# Shaping a minibinder against an Activator of Hsp90 ATPase homologue

A tryptophan follows a proline-lysine-proline stretch in a loop at the binding site. It belongs to the target, an Activator of Hsp90 ATPase homologue 1/2-like C-terminal domain-containing protein from Comamonadaceae.

Target sequence: MTSNTPEFALSLERRLAVPRAAVWRCWTEPALLCQWFCPKPWGVSHADIELHAGGRFFTHMVGPNGEQMPNAGVFLQVEPGRKLVFTDAFVSAWVPSGKAFMVGEITLADAPGGGTHYLARALHWSEADMQQHEAMGFHEGWAAATRQLEELAATL

Starting 67-residue minibinder: LRGRRRLLSDEEARALLVEAVESGDAEALREVREYNREQREQLARTDPDAAAEFVAKFFADSLRGLR

In silico complex, binder last:
Amino acid sequence: MTSNTPEFALSLERRLAVPRAAVWRCWTEPALLCQWFCPKPWGVSHADIELHAGGRFFTHMVGPNGEQMPNAGVFLQVEPGRKLVFTDAFVSAWVPSGKAFMVGEITLADAPGGGTHYLARALHWSEADMQQHEAMGFHEGWAAATRQLEELAATL
Amino acid sequence: LRGRRRLLSDEEARALLVEAVESGDAEALREVREYNREQREQLARTDPDAAAEFVAKFFADSLRGLR
Repeated sequence: MTSNTPEFALSLERRLAVPRAAVWRCWTEPALLCQWFCPKPWGVSHADIELHAGGRFFTHMVGPNGEQMPNAGVFLQVEPGRKLVFTDAFVSAWVPSGKAFMVGEITLADAPGGGTHYLARALHWSEADMQQHEAMGFHEGWAAATRQLEELAATL
Repeated sequence: LRGRRRLLSDEEARALLVEAVESGDAEALREVREYNREQREQLARTDPDAAAEFVAKFFADSLRGLR
């Protein structure tokens, strides 16, 4: 496994007090993903998840004032129970979207003593895009979503 | 953003972010990021529910970039 340089990445790393399988279900079952993916009071009204390289990863986000934001993308890599890589660079495999912003990378491992070692990364094509994402509140937003993920996973 | 003491409206803050992104000026982006962090921290002390809504809105906006 090699990493590219320069690397324009933002990351969030947590130990979640829930089993890895529960976290995986929350990411991969549309009905569960809709419940946690957006920090409240935003939500997801609909999601399409096809778990394979080139499979669709779609979310329809809705805001408290009737905002509607469809987000289309595809998975680039799926390792069951372990890793998801996805991007907005394609609306379907392999139709370019014209608005590539990031590659998302989610990595799950069993934590010593129980729970899940959770690593979420956003990889960007440029330093400017990475800095834009951070200025818009990557750390706060992804932390809020991850708290919701852990809370949901704990109910499973 | 140097010398600013007043909270910006959401529209004003977004306009400055757009300007910073379009300019490609890393220092301007850093200043916007720092301003937004300070604003969120101040709001969290006085109105935690509004602070949460602020975070959620920017999260939703950020998934598409400034489009």

All structures and binding outcomes here are computed, and none comes from an experiment. Each design is made from the best one so far, called the reference, and compared with it. Changes always refer to binder residues. The starting design has no reliably predicted position on the target.

## Binder helix 3 and the adjoining loop

Could you say whether D61M+L66F favours binding?

Yes, the prediction is favourable, and this design becomes the reference. The binder now takes a defined position, with its M61 in helix 3 against target M69 and its loop residue F66 against target F101, Q132, H133 and M136. Removing a charge and adding a ring plausibly suit these largely nonpolar contacts, but neither change can be credited alone.

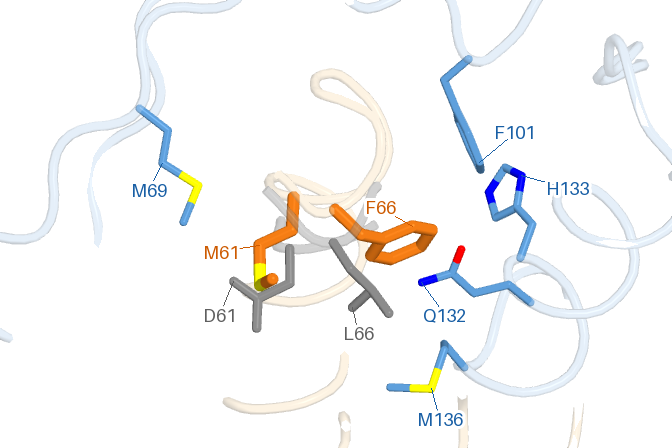
D61M+L66F near target M69, F101, Q132, H133 and M136, with old side chains gray, new ones orange and target residues blue. These views use one predicted model apiece and draw its polar contacts as dashes; some don't hold up in repeat predictions, and the text doesn't count them.

How does F59M affect the bound state?

The modelled complex is greatly destabilised, so the reference stays. Binder F59, in helix 3, nestles among target F37, C38, P39, M61, G141, W142 and A145. With methionine, the binder can no longer be placed reliably, suggesting that a flexible chain cannot replace the flat ring.

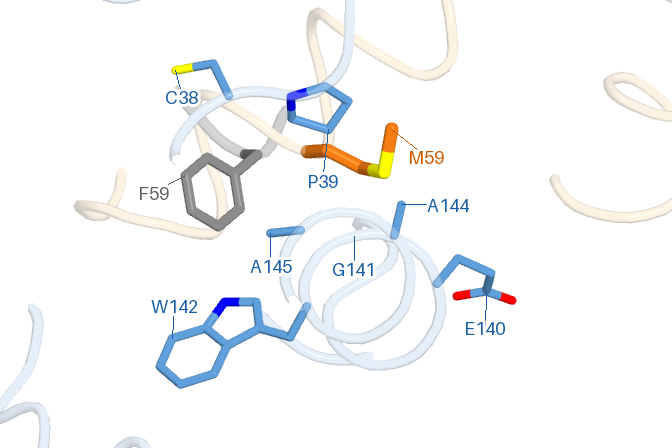
F59M beside target C38, P39, G141, W142 and A145.

## Across the binder's helices

True or false: N36F strengthens binding?

True, predicted binding improves, and the change is kept. In helix 2, binder N36 only grazes target A135, whereas F36 rests on both A135 and M136, probably covering this nonpolar patch better. Binder L17, V21 and L63 also gain contacts with target M136, Q132 and M102 respectively, although binder F59 and S62 give some up.

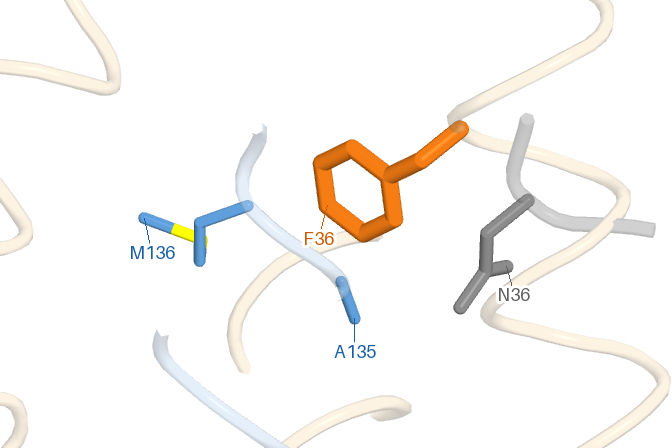
N36F beside target A135 and M136.

Is A51Y a gain, a loss or neutral for binding?

It is predicted to be about neutral, and the reference stays. Binder A51, in helix 3, has no lasting target contact, and tyrosine merely brushes target E140. Contacts gained by binder F59 and S62 may offset those lost by its V21, F36 and L63.

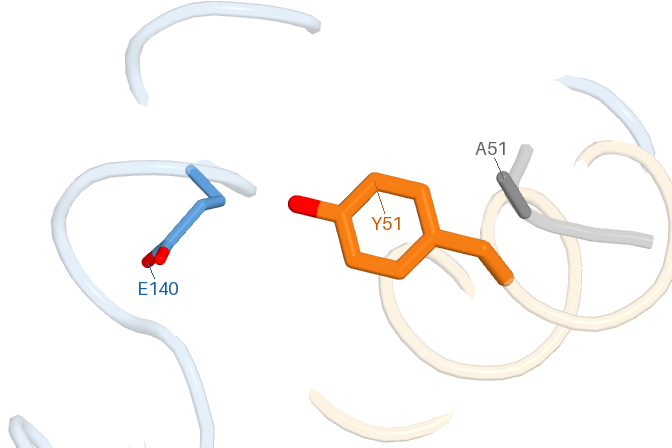
A51Y beside target E140.

Would you call K57M a favourable change?

No, it is predicted to be unfavourable and is dropped. Either side chain at this helix 3 position lies against target W42, so the local contact does not explain the result. Farther away, binder F36 loses target A135 and M136, which may contribute.

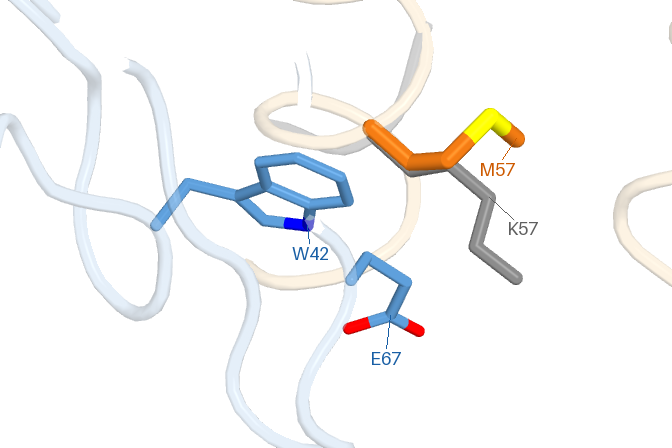
K57M beside target W42 and E67.

What does M61Q do to the bound state?

The computed complex is strongly destabilised, so binder M61 stays. Glutamine still touches target M69, but its polar amide is probably costly to bury against a methionine. That reading also fits the improvement when aspartate left this position.

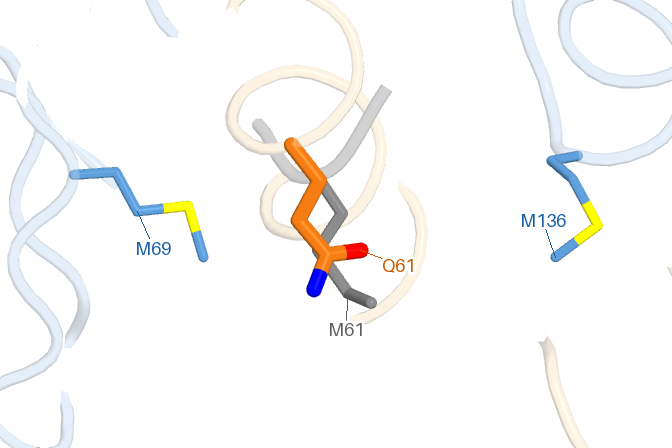
M61Q beside target M69 and M136.

True or false: L17E+K57R strengthens binding?

False; predicted binding is far weaker, with no dependable bound arrangement, and both changes are dropped. In the reference, binder L17 in helix 1 meets target Q132, A135 and M136, while binder K57 meets target W42. A charge against the A135 and M136 patch is a plausible cause, but the two effects cannot be separated.

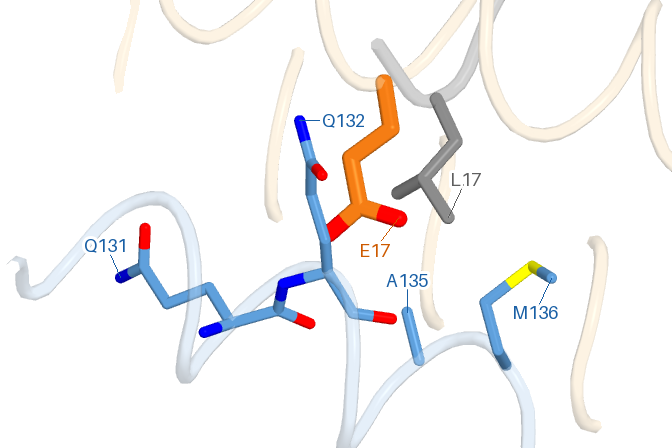
L17E, overlaid on the reference pose, beside target Q131, Q132, A135 and M136.

Does F59L count as a gain, a loss or neutral?

It is a large predicted loss, and the reference stands. The binder's phenylalanine contacts target F37, C38, P39, G141 and W142, while leucine leaves the binder without a convincing position. As with methionine, hydrophobicity alone appears insufficient for this pocket.

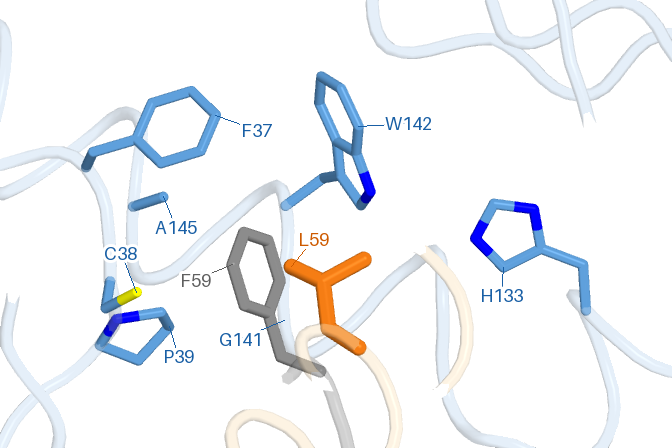
F59L beside target F37, C38, P39, G141 and W142.

Is V21I+R64M favourable for binding?

No, the prediction is unfavourable, and neither change is kept. Binder position 21, in helix 1, still meets target A128 and Q132, and loop position 64 still meets target M69. Binder F36 loses target A135, and binder L63 loses target M102. This suggests a shift in fit that cannot be assigned to either change.

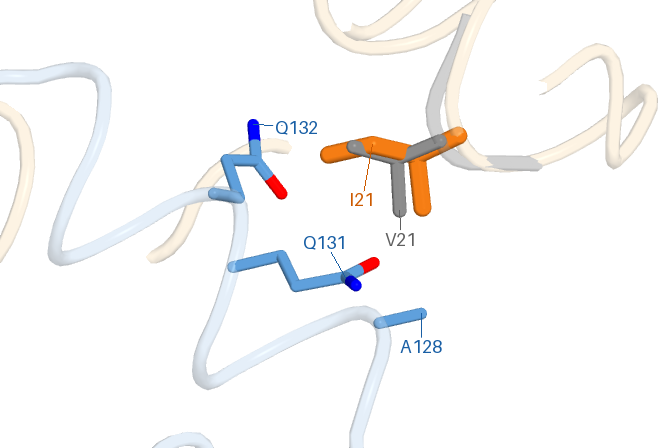
V21I beside target A128, Q131 and Q132.

How would you characterise the effect of A56F on the bound state?

The modelled complex is severely destabilised, so alanine stays. Binder A56, in helix 3, tucks against target P39 and W42. With phenylalanine no reliable placement emerges, probably because a space suited to a methyl group cannot hold a ring.

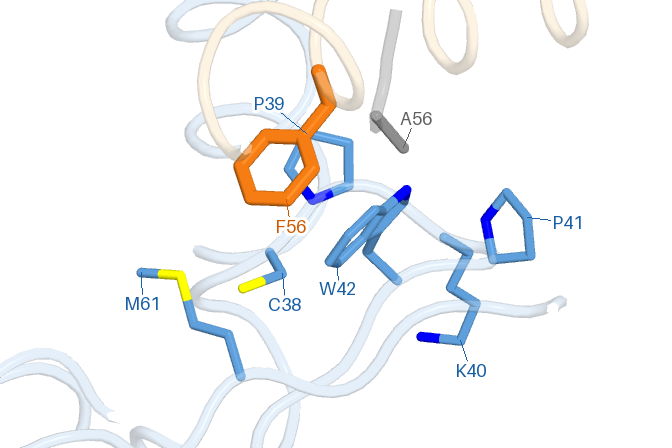
A56F beside target C38, P39, K40, P41, W42 and M61.

## The binder's loop and the region around target E140

True or false: R64S strengthens binding?

True, predicted binding improves greatly, and this design becomes the reference. Arginine and serine both touch target M69, and the contacts do not explain the gain. A small polar residue may fit the binder's loop more easily than a long charged one.

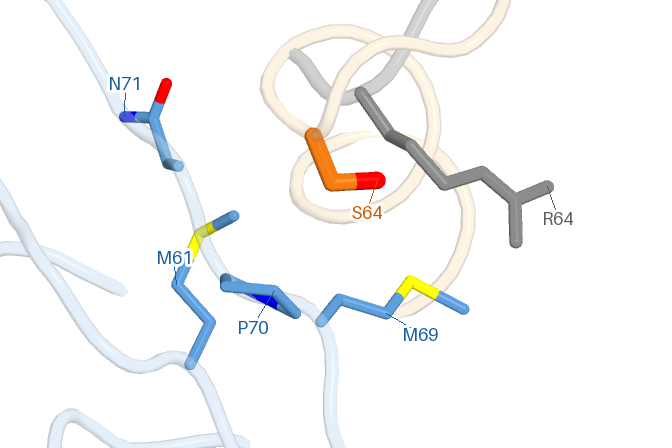
R64S beside target M61, M69, P70 and N71.

Would you label R40K a gain, a loss or neutral?

It is a large computed loss, so arginine stays. From helix 2, binder R40 lies against target E140, forms a salt bridge with it and hydrogen-bonds to the backbone of target A135. Lysine makes neither bond and only skims target G137 and E140. Arginine's reach and branched hydrogen-bonding group seem to matter beyond its charge. A new salt bridge between binder K57 and target E67 does not compensate.

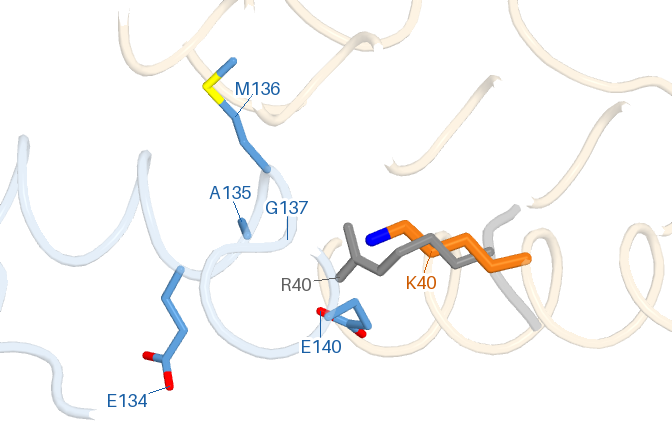
R40K beside target E134, A135, M136, G137 and E140.

Could you say whether A51Y is favourable in the reference carrying S64?

Yes, here it is predicted to be favourable, and it is carried forward. Tyrosine again makes glancing contact with target E140 where alanine had no steady partner, and binder V21 loses target A128. These contacts do not account for the improvement, but the earlier neutral result suggests that the effect depends on the rest of the sequence.

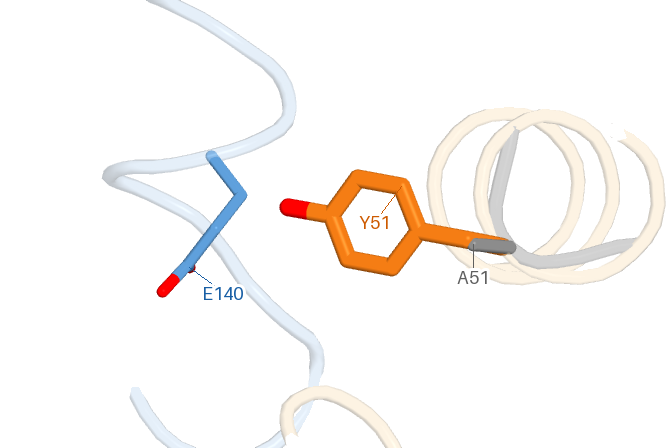
A51Y next to target E140.

How does the bound state respond to F66M?

Its predicted stability is essentially unaltered, and the reference keeps F66. The phenylalanine touches target Q132 and M136, while methionine retains only M136. This binder loop position apparently tolerates a nonpolar side chain without a ring.

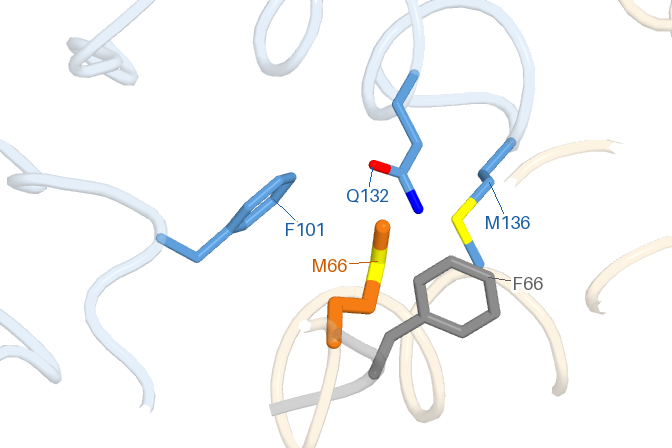
F66M beside target F101, Q132 and M136.

## The target-facing side of helix 3

True or false: E53Y strengthens binding?

False; binding is predicted to be much weaker, and the change is dropped. Binder E53 touches target P41 and hydrogen-bonds to target N65, despite the nearby negative charge of target E67. Tyrosine spreads over target P41, W42, P64 and E67 and hydrogen-bonds to E67 instead. Losing the N65 bond, along with contacts made by binder L17, V21 and R33, may outweigh these additions and new contacts from binder R14.

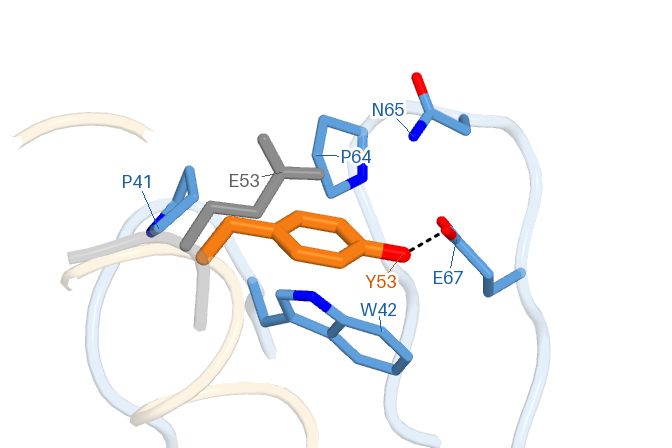
E53Y beside target P41, W42, P64, N65 and E67.

Is F59H a gain, a loss or neutral?

It is a large predicted loss, so binder F59 stays. Histidine keeps contact with target P39, G141 and W142 and hydrogen-bonds to the backbone of target F37, but gives up the packing against F37 and C38. A smaller, polar ring seems a poor match for this nonpolar pocket.

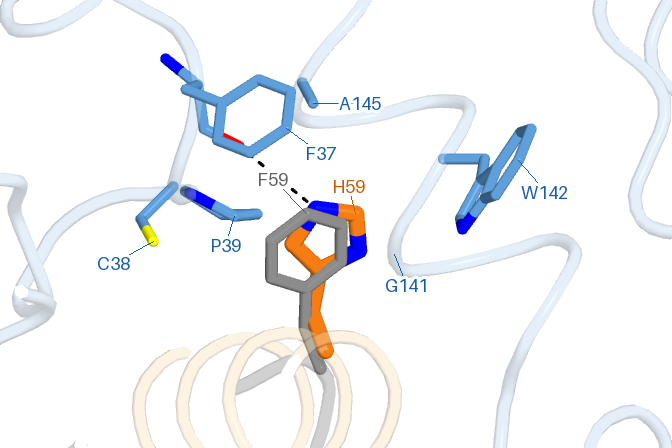
F59H beside target F37, C38, P39, G141, W142 and A145.

Would you expect F58I to favour binding?

No, the prediction is strongly unfavourable, and the reference stands. Both side chains touch target M136, so that contact alone does not explain the difference. Isoleucine branches close to the backbone and may seat the helix differently, consistent with binder R33 losing target Q131 and A135.

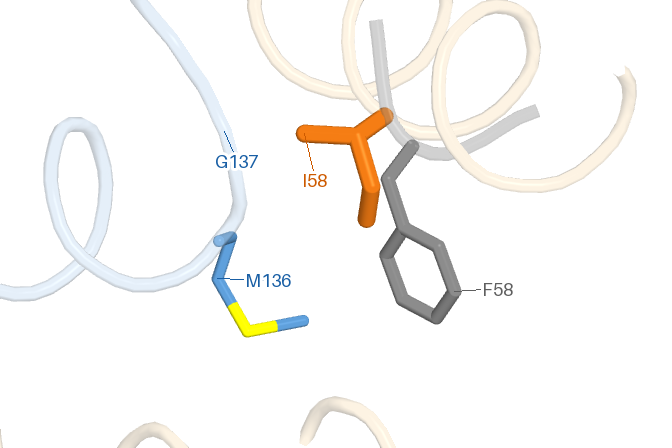
F58I beside target M136 and G137.

## The whole interface

The best design carries N36F+A51Y+D61M+R64S+L66F. It is predicted to bind far better than the start, and its interface is modelled with confidence.

Final sequence: LRGRRRLLSDEEARALLVEAVESGDAEALREVREYFREQREQLARTDPDAYAEFVAKFFAMSLSGFR

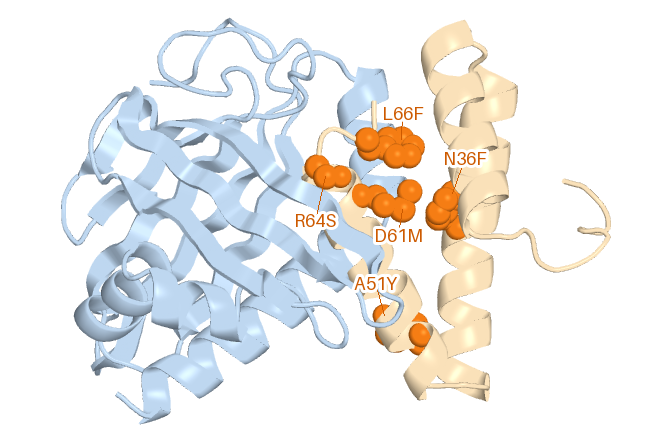
The final complex, with the target pale blue, the binder pale orange and side chains that differ from the start as orange spheres.

The predictions favour a largely nonpolar face on binder helix 3. Phenylalanine at 59 fills the pocket formed by target F37, C38, P39, G141 and W142, and phenylalanine at 58 meets target M136. Position 56 is best left small beside target P39 and W42, while methionine at 61 suits target M69. Lysine is preferred to methionine at 57.

Around this core, the predictions favour nonpolar binder residues, L17 and F36, near target A135 and M136. They also favour specific polar links, from binder R40 to target E140 and the A135 backbone, and from binder E53 to target N65. Serine at binder position 64 helps, as does tyrosine at 51 alongside it, although contacts explain neither. Position 66 accepts phenylalanine or methionine.

The changes to avoid, according to the predictions, are added bulk at binder positions 53 and 56, polarity at 61, and seemingly conservative replacements of binder R40, F58 or F59.